Mutating a minibinder against a Helicobacter glycosyltransferase

The target, a Helicobacter glycosyltransferase or possibly one domain of it: MQEIIPIVVAFDNNYCIPAGVSLYSMLANAKRERERERVKLFYKIHCLVENLSAENVAKLEETIAPFSAFSSIEFLDITDKELEPRHNYRKLDPLIASEIKKLYLKLNAFSQKRFSKMIMCRFFFASLFPQYDKMIMFDVDTLFVGDISESFFIPLGTHYFGAVREKDLIAINRNSAIK

The starting design, a 76-residue minibinder: MTKKQKKKFNKIKKFILTNKLYLTKPDGTIEEATKSEVKKVLKEIKEGIENGGISKVVVPAGKSPDDPKFYTFYIK

Modelled complex:
């Protein structure tokens, strides 16, 4: 039996190095099965990107290649620009990309400078990935030192909550990041 | 590292050295990290801060491997 753990991250060409470090650390520390349930875990990584170069796509694919037995990575460009055919780099649905652009342009200049595209993209995740009931999101400049998988199986009433396990507050991205 | 980053790294190092770190082993089990594994983790954190553009670190620690707590440390 296999369980899919969808991972969604958003970044541009300038964040490729942090994205590589973050995704590598996540996979290197991830559980590959839930032994009690006899379930194998497969991490499907969806990168929502803006103008990511072919060189950086290749570097990211190479970075996570050691984990290919239990992971996959794909790149979805969120711009409304015309897209030349490229290996493993495709355009997001034009209607959704247009809606993301419209929402971003409605922000004043101050808000545009203070909010990452990751924040804006989270409003469209249900539309982007209707096949998933739940997903894990995190900022691409996050280093993981332990297993992320248990955060996926925590019951969530909404995916907008962070989890606090004890008195100590664990600062987690509020969309579905690790507690 | 900047002076601020070094201070934040030293806080993470002290936390890891005074708490039990729980790691996923190659066979998929979660066990307490060995001294050698702790050194490797600290080196990876340092490199992530210096060269990897990392702004936060998530560390699993706690009383037992069955329910480790996740501690988030901000570098910036």
């Amino acid at each position: 039996m296999q369980e899919i753990i969808p991972i969604v991250v958003a970044f541009d060409n300038n964040y490729c190095i942090p994205a590589g470090v973050s995704l590598y650390s996540m996979l290197a520390n991830a559980k590959r099965e839930r032994e009690r349930e006899r379930v194998k875990l497969f991490y499907k990584i969806h990168c929502l990107v803006e103008n990511l170069s072919a060189e950086n796509v290749a570097k990211l694919e190479e970075t996570i290649a050691p984990f290919s037995a239990f992971s996959s990575i794909e790149f979805l460009d969120i711009t409304d620009k015309e897209l030349e055919p490229r290996h493993n780099y495709r355009k997001l649905d034009p209607l959704i990309a247009s809606e993301i652009k419209k929402l971003y342009l409605k922000l004043n200049a101050f808000s545009q400078k203070r909010f990452s595209k990751m924040i804006m993209c989270r409003f469209f995740f249900a539309s982007l990935f209707p096949q998933y009931d739940k997903m894990i999101m995190f900022d691409v400049d996050t280093l993981f030192v332990g297993d992320i998988s248990e955060s996926f199986f925590i019951p969530l009433g909404t995916h907008y909550f962070g989890a606090v396990r004890e008195k100590d507050l664990i600062a987690i991205n509020r969309n579905s990041a690790i507690k | 590292m900047t002076k601020k980053q070094k201070k934040k790294f030293n806080k993470i190092k002290k936390f890891i050295l005074t708490n039990k770190l729980y790691l996923t082993k190659p066979d998929g089990t979660i066990e307490e990290a060995t001294k050698s594994e702790v050194k490797k983790v600290l080196k990876e954190i340092k490199e992530g801060i210096e060269n990897g553009g990392i702004s936060k670190v998530v560390v699993p620690a706690g009383k037992s491997p069955d329910d480790p707590k996740f501690y988030t440390f901000y570098i910036k």

The site centers on a short target strand, T142 to F144, with acidic D139 and D141 at one end and V145 to D147 at the other. Target V21 and N29 to K31 also take part. The binder lays its third strand alongside the target strand, with backbone hydrogen bonds from S55, K56 and V58, while V41 and I45 reach in from its second helix.

All structures and effects on binding described here are computed, and none has been measured. Every mutation is in the binder, and each mutant is built on and compared with the current lead, initially the starting design.

F70L is predicted to bind more tightly and becomes the current lead. On the binder's fourth strand, phenylalanine rests against target D147 and I170, whereas leucine only grazes D147, S151 and L169. Binder T24 also loses its hydrogen bond to the target N29 backbone, so the contacts do not explain the gain.

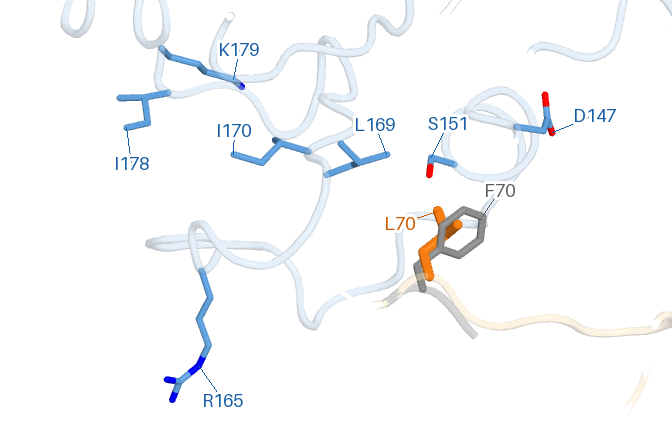
F70L near target D147, S151, L169 and I170, with the old side chain gray, the new one orange and target residues blue. The close-ups each come from a single predicted structure, whose polar contacts are dashed; the description keeps to bonds found in a majority of the models.

G28A/V57L is predicted to bind much more weakly. Binder position 28 stays in light contact with target K31, and leucine at 57 meets target L143 as valine does. Binder T24 regains its hydrogen bond, while K56 loses packing against target D139. Valine favors strands and glycine allows unusual backbone angles, so either mutation could strain the binder.

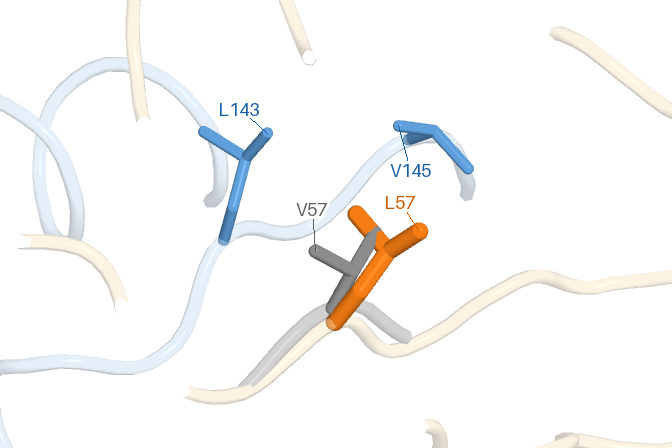
V57L beside target L143 and V145.

With V58T/L70F, predicted binding is weaker. Threonine keeps the backbone bonds to target L143 and V145 and adds a hydrogen bond to the L143 backbone, but loses valine's contact with F144. Phenylalanine at 70 settles against target G146 and E166. A polar group may be a poor trade beside F144, although undoing F70L could also account for the result.

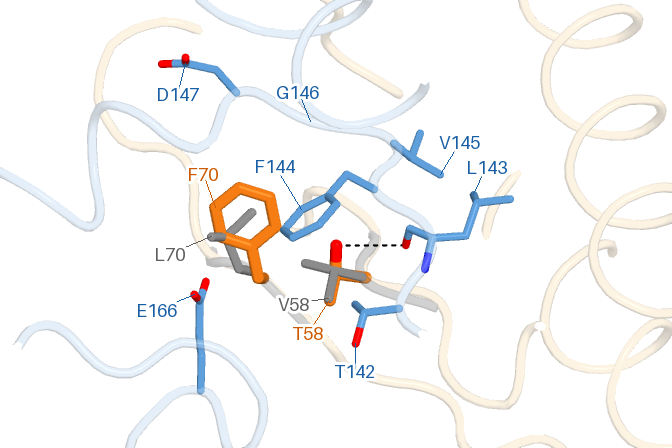
V58T/L70F with target L143, F144, V145, G146 and E166.

K56E/Y74E is expected to bind far more weakly, and no reliable bound arrangement emerges. In the current lead, binder K56 forms salt bridges with target D139 and D141 and lies against T142, while binder Y74 contacts target K167. Glutamate at 56 would face like charges, a plausible cause, though the two mutations are not separated.

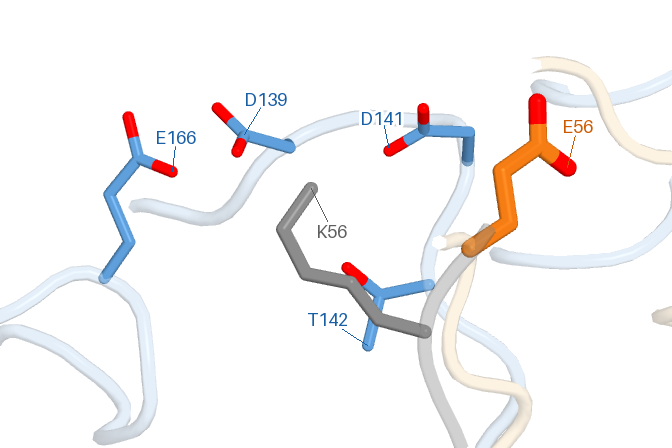
K56E laid onto the earlier design's pose, near target D139, D141 and T142.

S55K/Y74D is predicted to bind more tightly, and both mutations are carried forward. Lysine at 55 keeps the backbone bond to target D141 and replaces serine's additional hydrogen bond with packing. Aspartate at 74 gives up the contact with target K167, and binder K56 loses its D141 salt bridge and D139 packing. These mostly lost contacts offer no clear reason for the improvement.

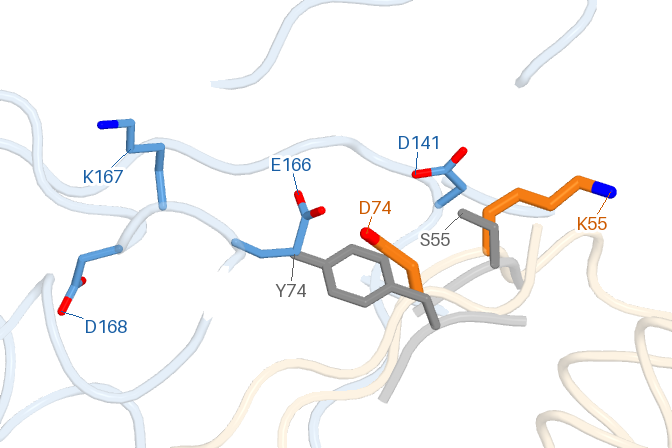
S55K/Y74D with target D141, E166, K167 and D168.

For Y22I/K55S, the prediction is weaker binding. Neither residue at binder position 22 makes lasting contact with the target, and serine restores its hydrogen bond to target D141. The binder shifts, and its K56 gains a salt bridge with target D168. Y22 might support the binder's own fold, but the loss cannot be assigned to either mutation.

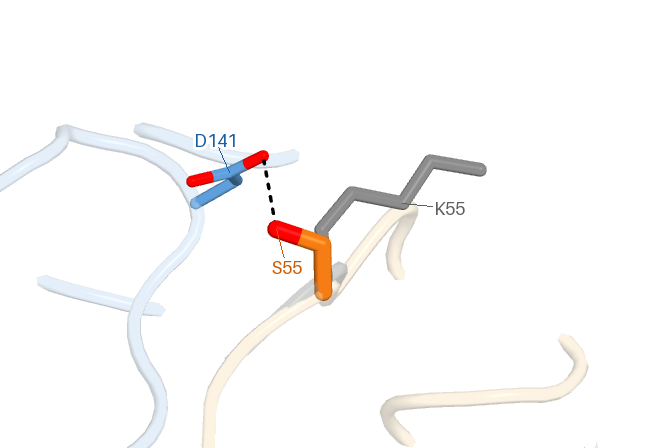
K55S beside target D141.

I54V/Y71F is predicted to bind much more weakly. From the loop before the third strand, binder I54 spans target V21, D141 and L143, while valine, one carbon shorter, reaches only L143. Position 71 stays clear of the target either way, making the poorer hydrophobic fit at 54 the likelier explanation.

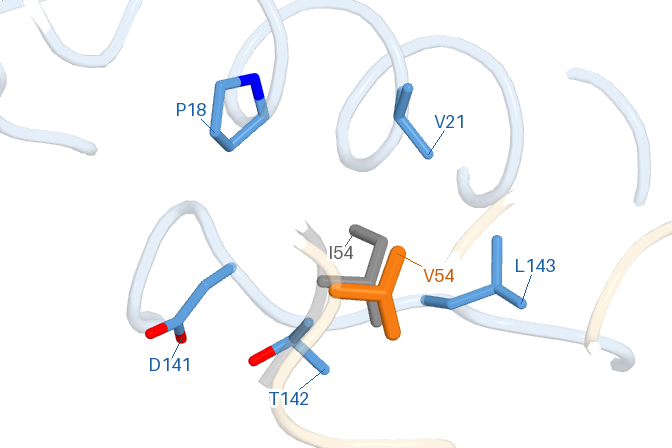
I54V among target V21, D141 and L143.

Predicted binding is also far weaker for I54R/D74K, which finds no dependable placement on the target. Binder D74 has no steady contact to lose, but arginine at 54 would bring a charge to the nonpolar surface of target V21 and L143.

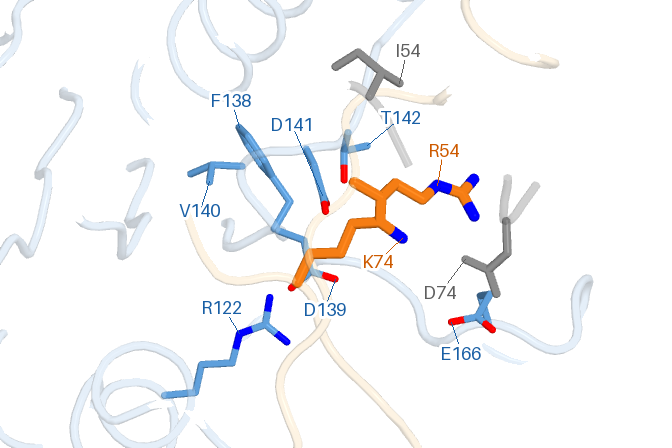
I54R/D74K laid onto the earlier design's pose, near target D139, D141 and E166.

I54K alone is predicted to bind much more weakly, again without a trustworthy model of the complex. This isolates binder position 54. Although acidic target D141 is close, the spot appears to need a hydrophobic side chain covering V21 and L143, which also fits the valine and arginine results.

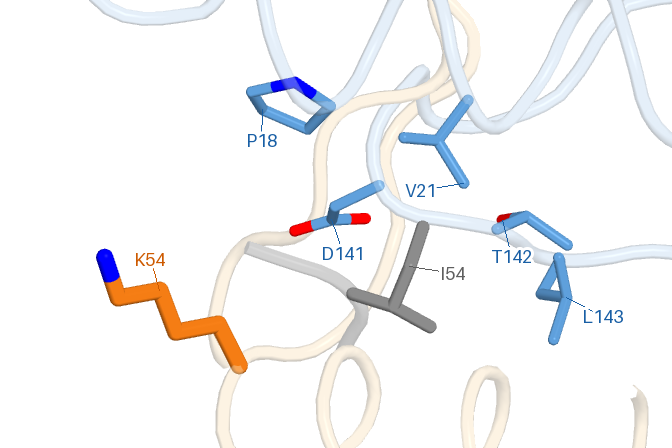
I54K laid onto the earlier design's pose, near target V21, D141 and L143.

G53Y is likewise expected to bind far more weakly. Glycine just brushes target P18 and D141. Tyrosine presses against I17 and P18, but the binder shifts and its I54 loses target V21 and D141. The ring seems to win its contacts by displacing a more valuable neighbor.

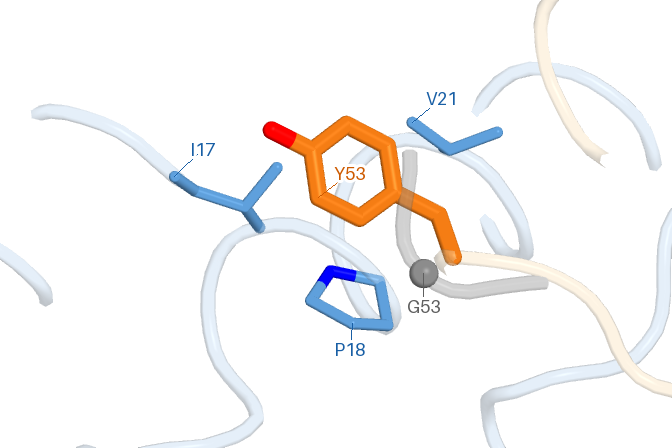
G53Y with target I17, P18 and V21.

G52W/K55I is predicted to bind more weakly. Tryptophan turns glycine's faint contacts into firmer ones with target I17 and V21, and isoleucine meets target D141 much as lysine does. Losing a loop glycine, or a positive charge beside an aspartate, may outweigh the added packing.

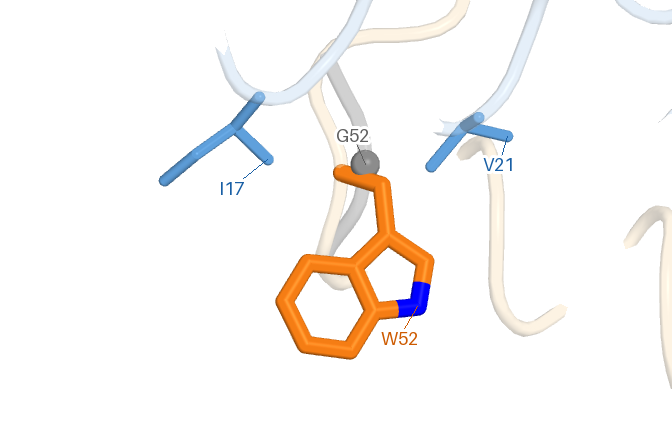
G52W beside target I17 and V21.

With E44D/K55M, predicted binding is much weaker. Binder position 44, in the second helix, still skims target L143, and methionine keeps lysine's contacts with target D141, yet the binder moves. The contacts leave this unexplained, though aspartate is generally less favorable in a helix than glutamate.

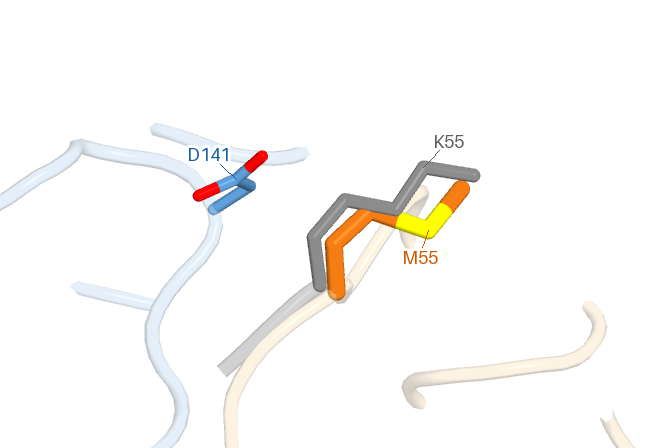
K55M beside target D141.

K55S/L70F is predicted to bind more weakly. Serine regains its hydrogen bond to target D141, and phenylalanine, like leucine here, only grazes target D147 and S151. The result agrees with the earlier preference for leucine over phenylalanine, but serine's share is unknown.

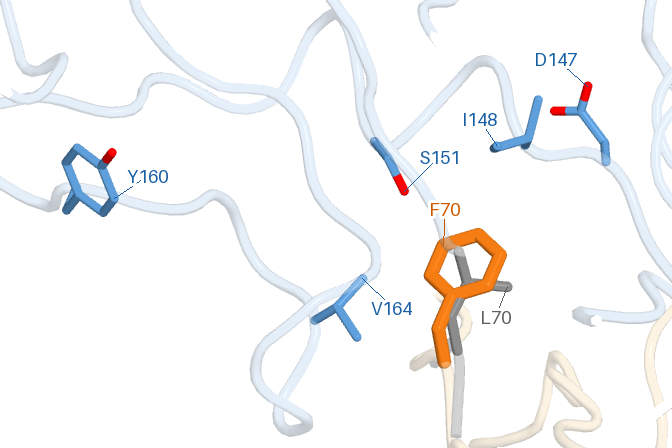
L70F near target D147 and S151.

For P26E/V57Y, the prediction is far weaker binding, with no convincing complex. In the current lead, binder P26 rests against target R32 and binder V57 lightly meets target L143. Tyrosine may be too bulky beside the paired strands, or removing proline may loosen its loop.

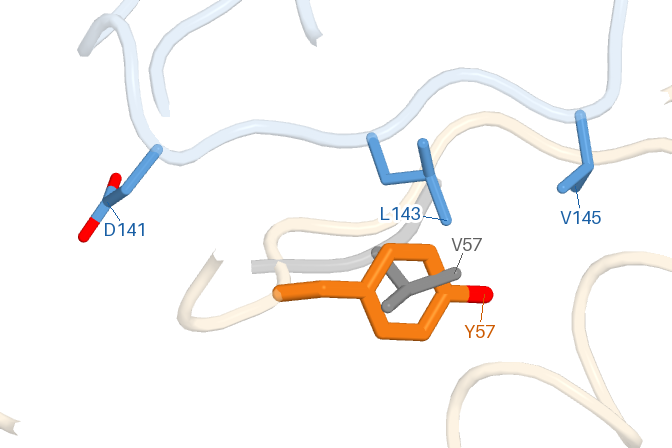
V57Y with target D141, L143 and V145.

L21N/N51G is predicted to bind about as tightly as the current lead and is not kept. Binder position 21 loses a slight contact with target V145, while 51 stays at the fringe of target I17. The binder shifts: its T24 trades packing on target K31 for N29, its P26 gains a backbone hydrogen bond to target R32, and its P68 meets target E150. Gains and losses may cancel.

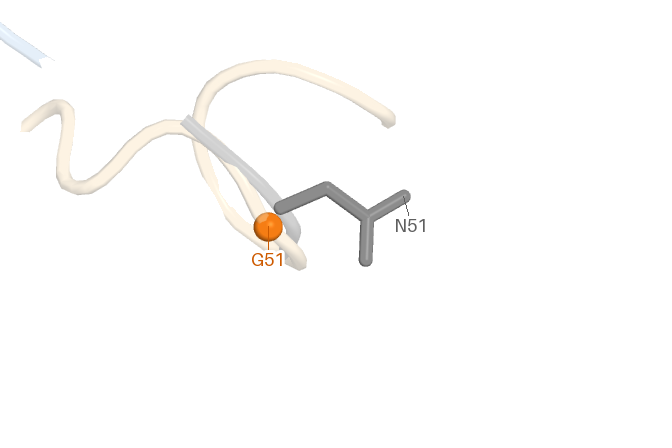
N51G, with no target residue close enough to be drawn.

K55S/K69R is predicted to bind more tightly and becomes the current lead. Serine again hydrogen-bonds to target D141, while neither residue at 69 holds a steady target contact. Binder K56 recovers its salt bridge with D141, and binder T24 and P68 gain packing against target N29 and E150. Since K55S also appears in mutants with weaker predicted binding, arginine may help indirectly, but it is never tried alone.

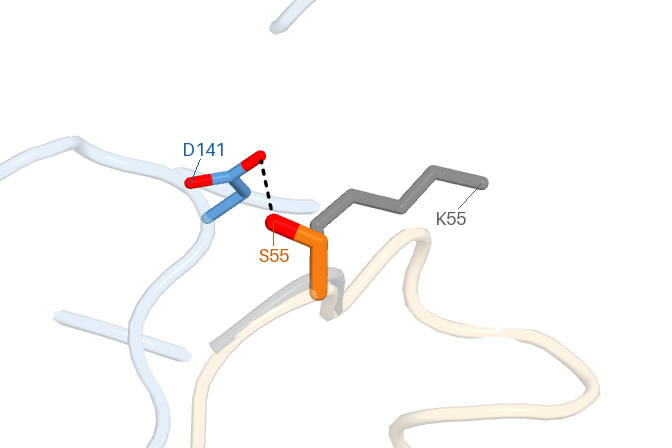
K55S beside target D141.

L70Y leaves predicted binding essentially unchanged and is not carried forward. Leucine lies against target G146, whereas tyrosine skims S151 and A177, and binder L21 gains contact with target V145. An aromatic ring is tolerated here, so size alone is unlikely to explain the phenylalanine results.

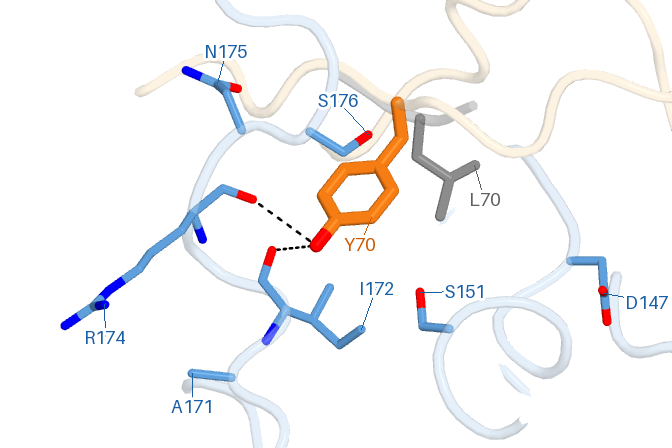
L70Y near target D147, S151 and I172.

The best design overall carries K69R/F70L/Y74D, with serine restored at 55. It is predicted to bind much more tightly than the starting design, and its interface is modelled with confidence.

Its sequence: MTKKQKKKFNKIKKFILTNKLYLTKPDGTIEEATKSEVKKVLKEIKEGIENGGISKVVVPAGKSPDDPRLYTFDIK

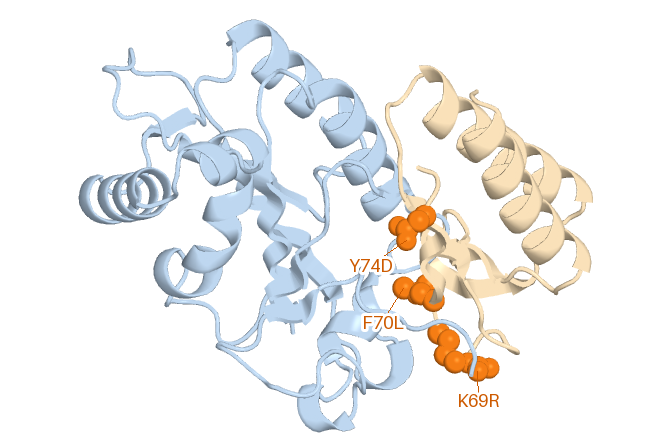
The final complex, with the target pale blue, the binder pale orange and side chains that differ from the start as orange spheres.

The predictions favor a binder whose residues 55 to 58 pair with the target backbone at D141, L143 and V145. Around that pairing, they favor isoleucine at 54 covering target V21 and L143, lysine at 56 facing D139 and D141, and valines at 57 and 58 against L143 and F144. The evidence for 56 to 58 comes from double mutants. Binder V41, I45 and P60 supply further nonpolar contact around target V145, though they are never varied.

At the margins, the predictions favor leucine over phenylalanine at 70, with tyrosine comparable to leucine, and accept serine or lysine at 55 depending on the accompanying mutations. R69 and D74 arrive in improved mutants without a clear direct role. The changes to avoid are a positive charge at 54 and a bulky ring at 53, and probably also a shorter side chain at 54, an acid at 56, a larger residue at 57 and a polar one at 58.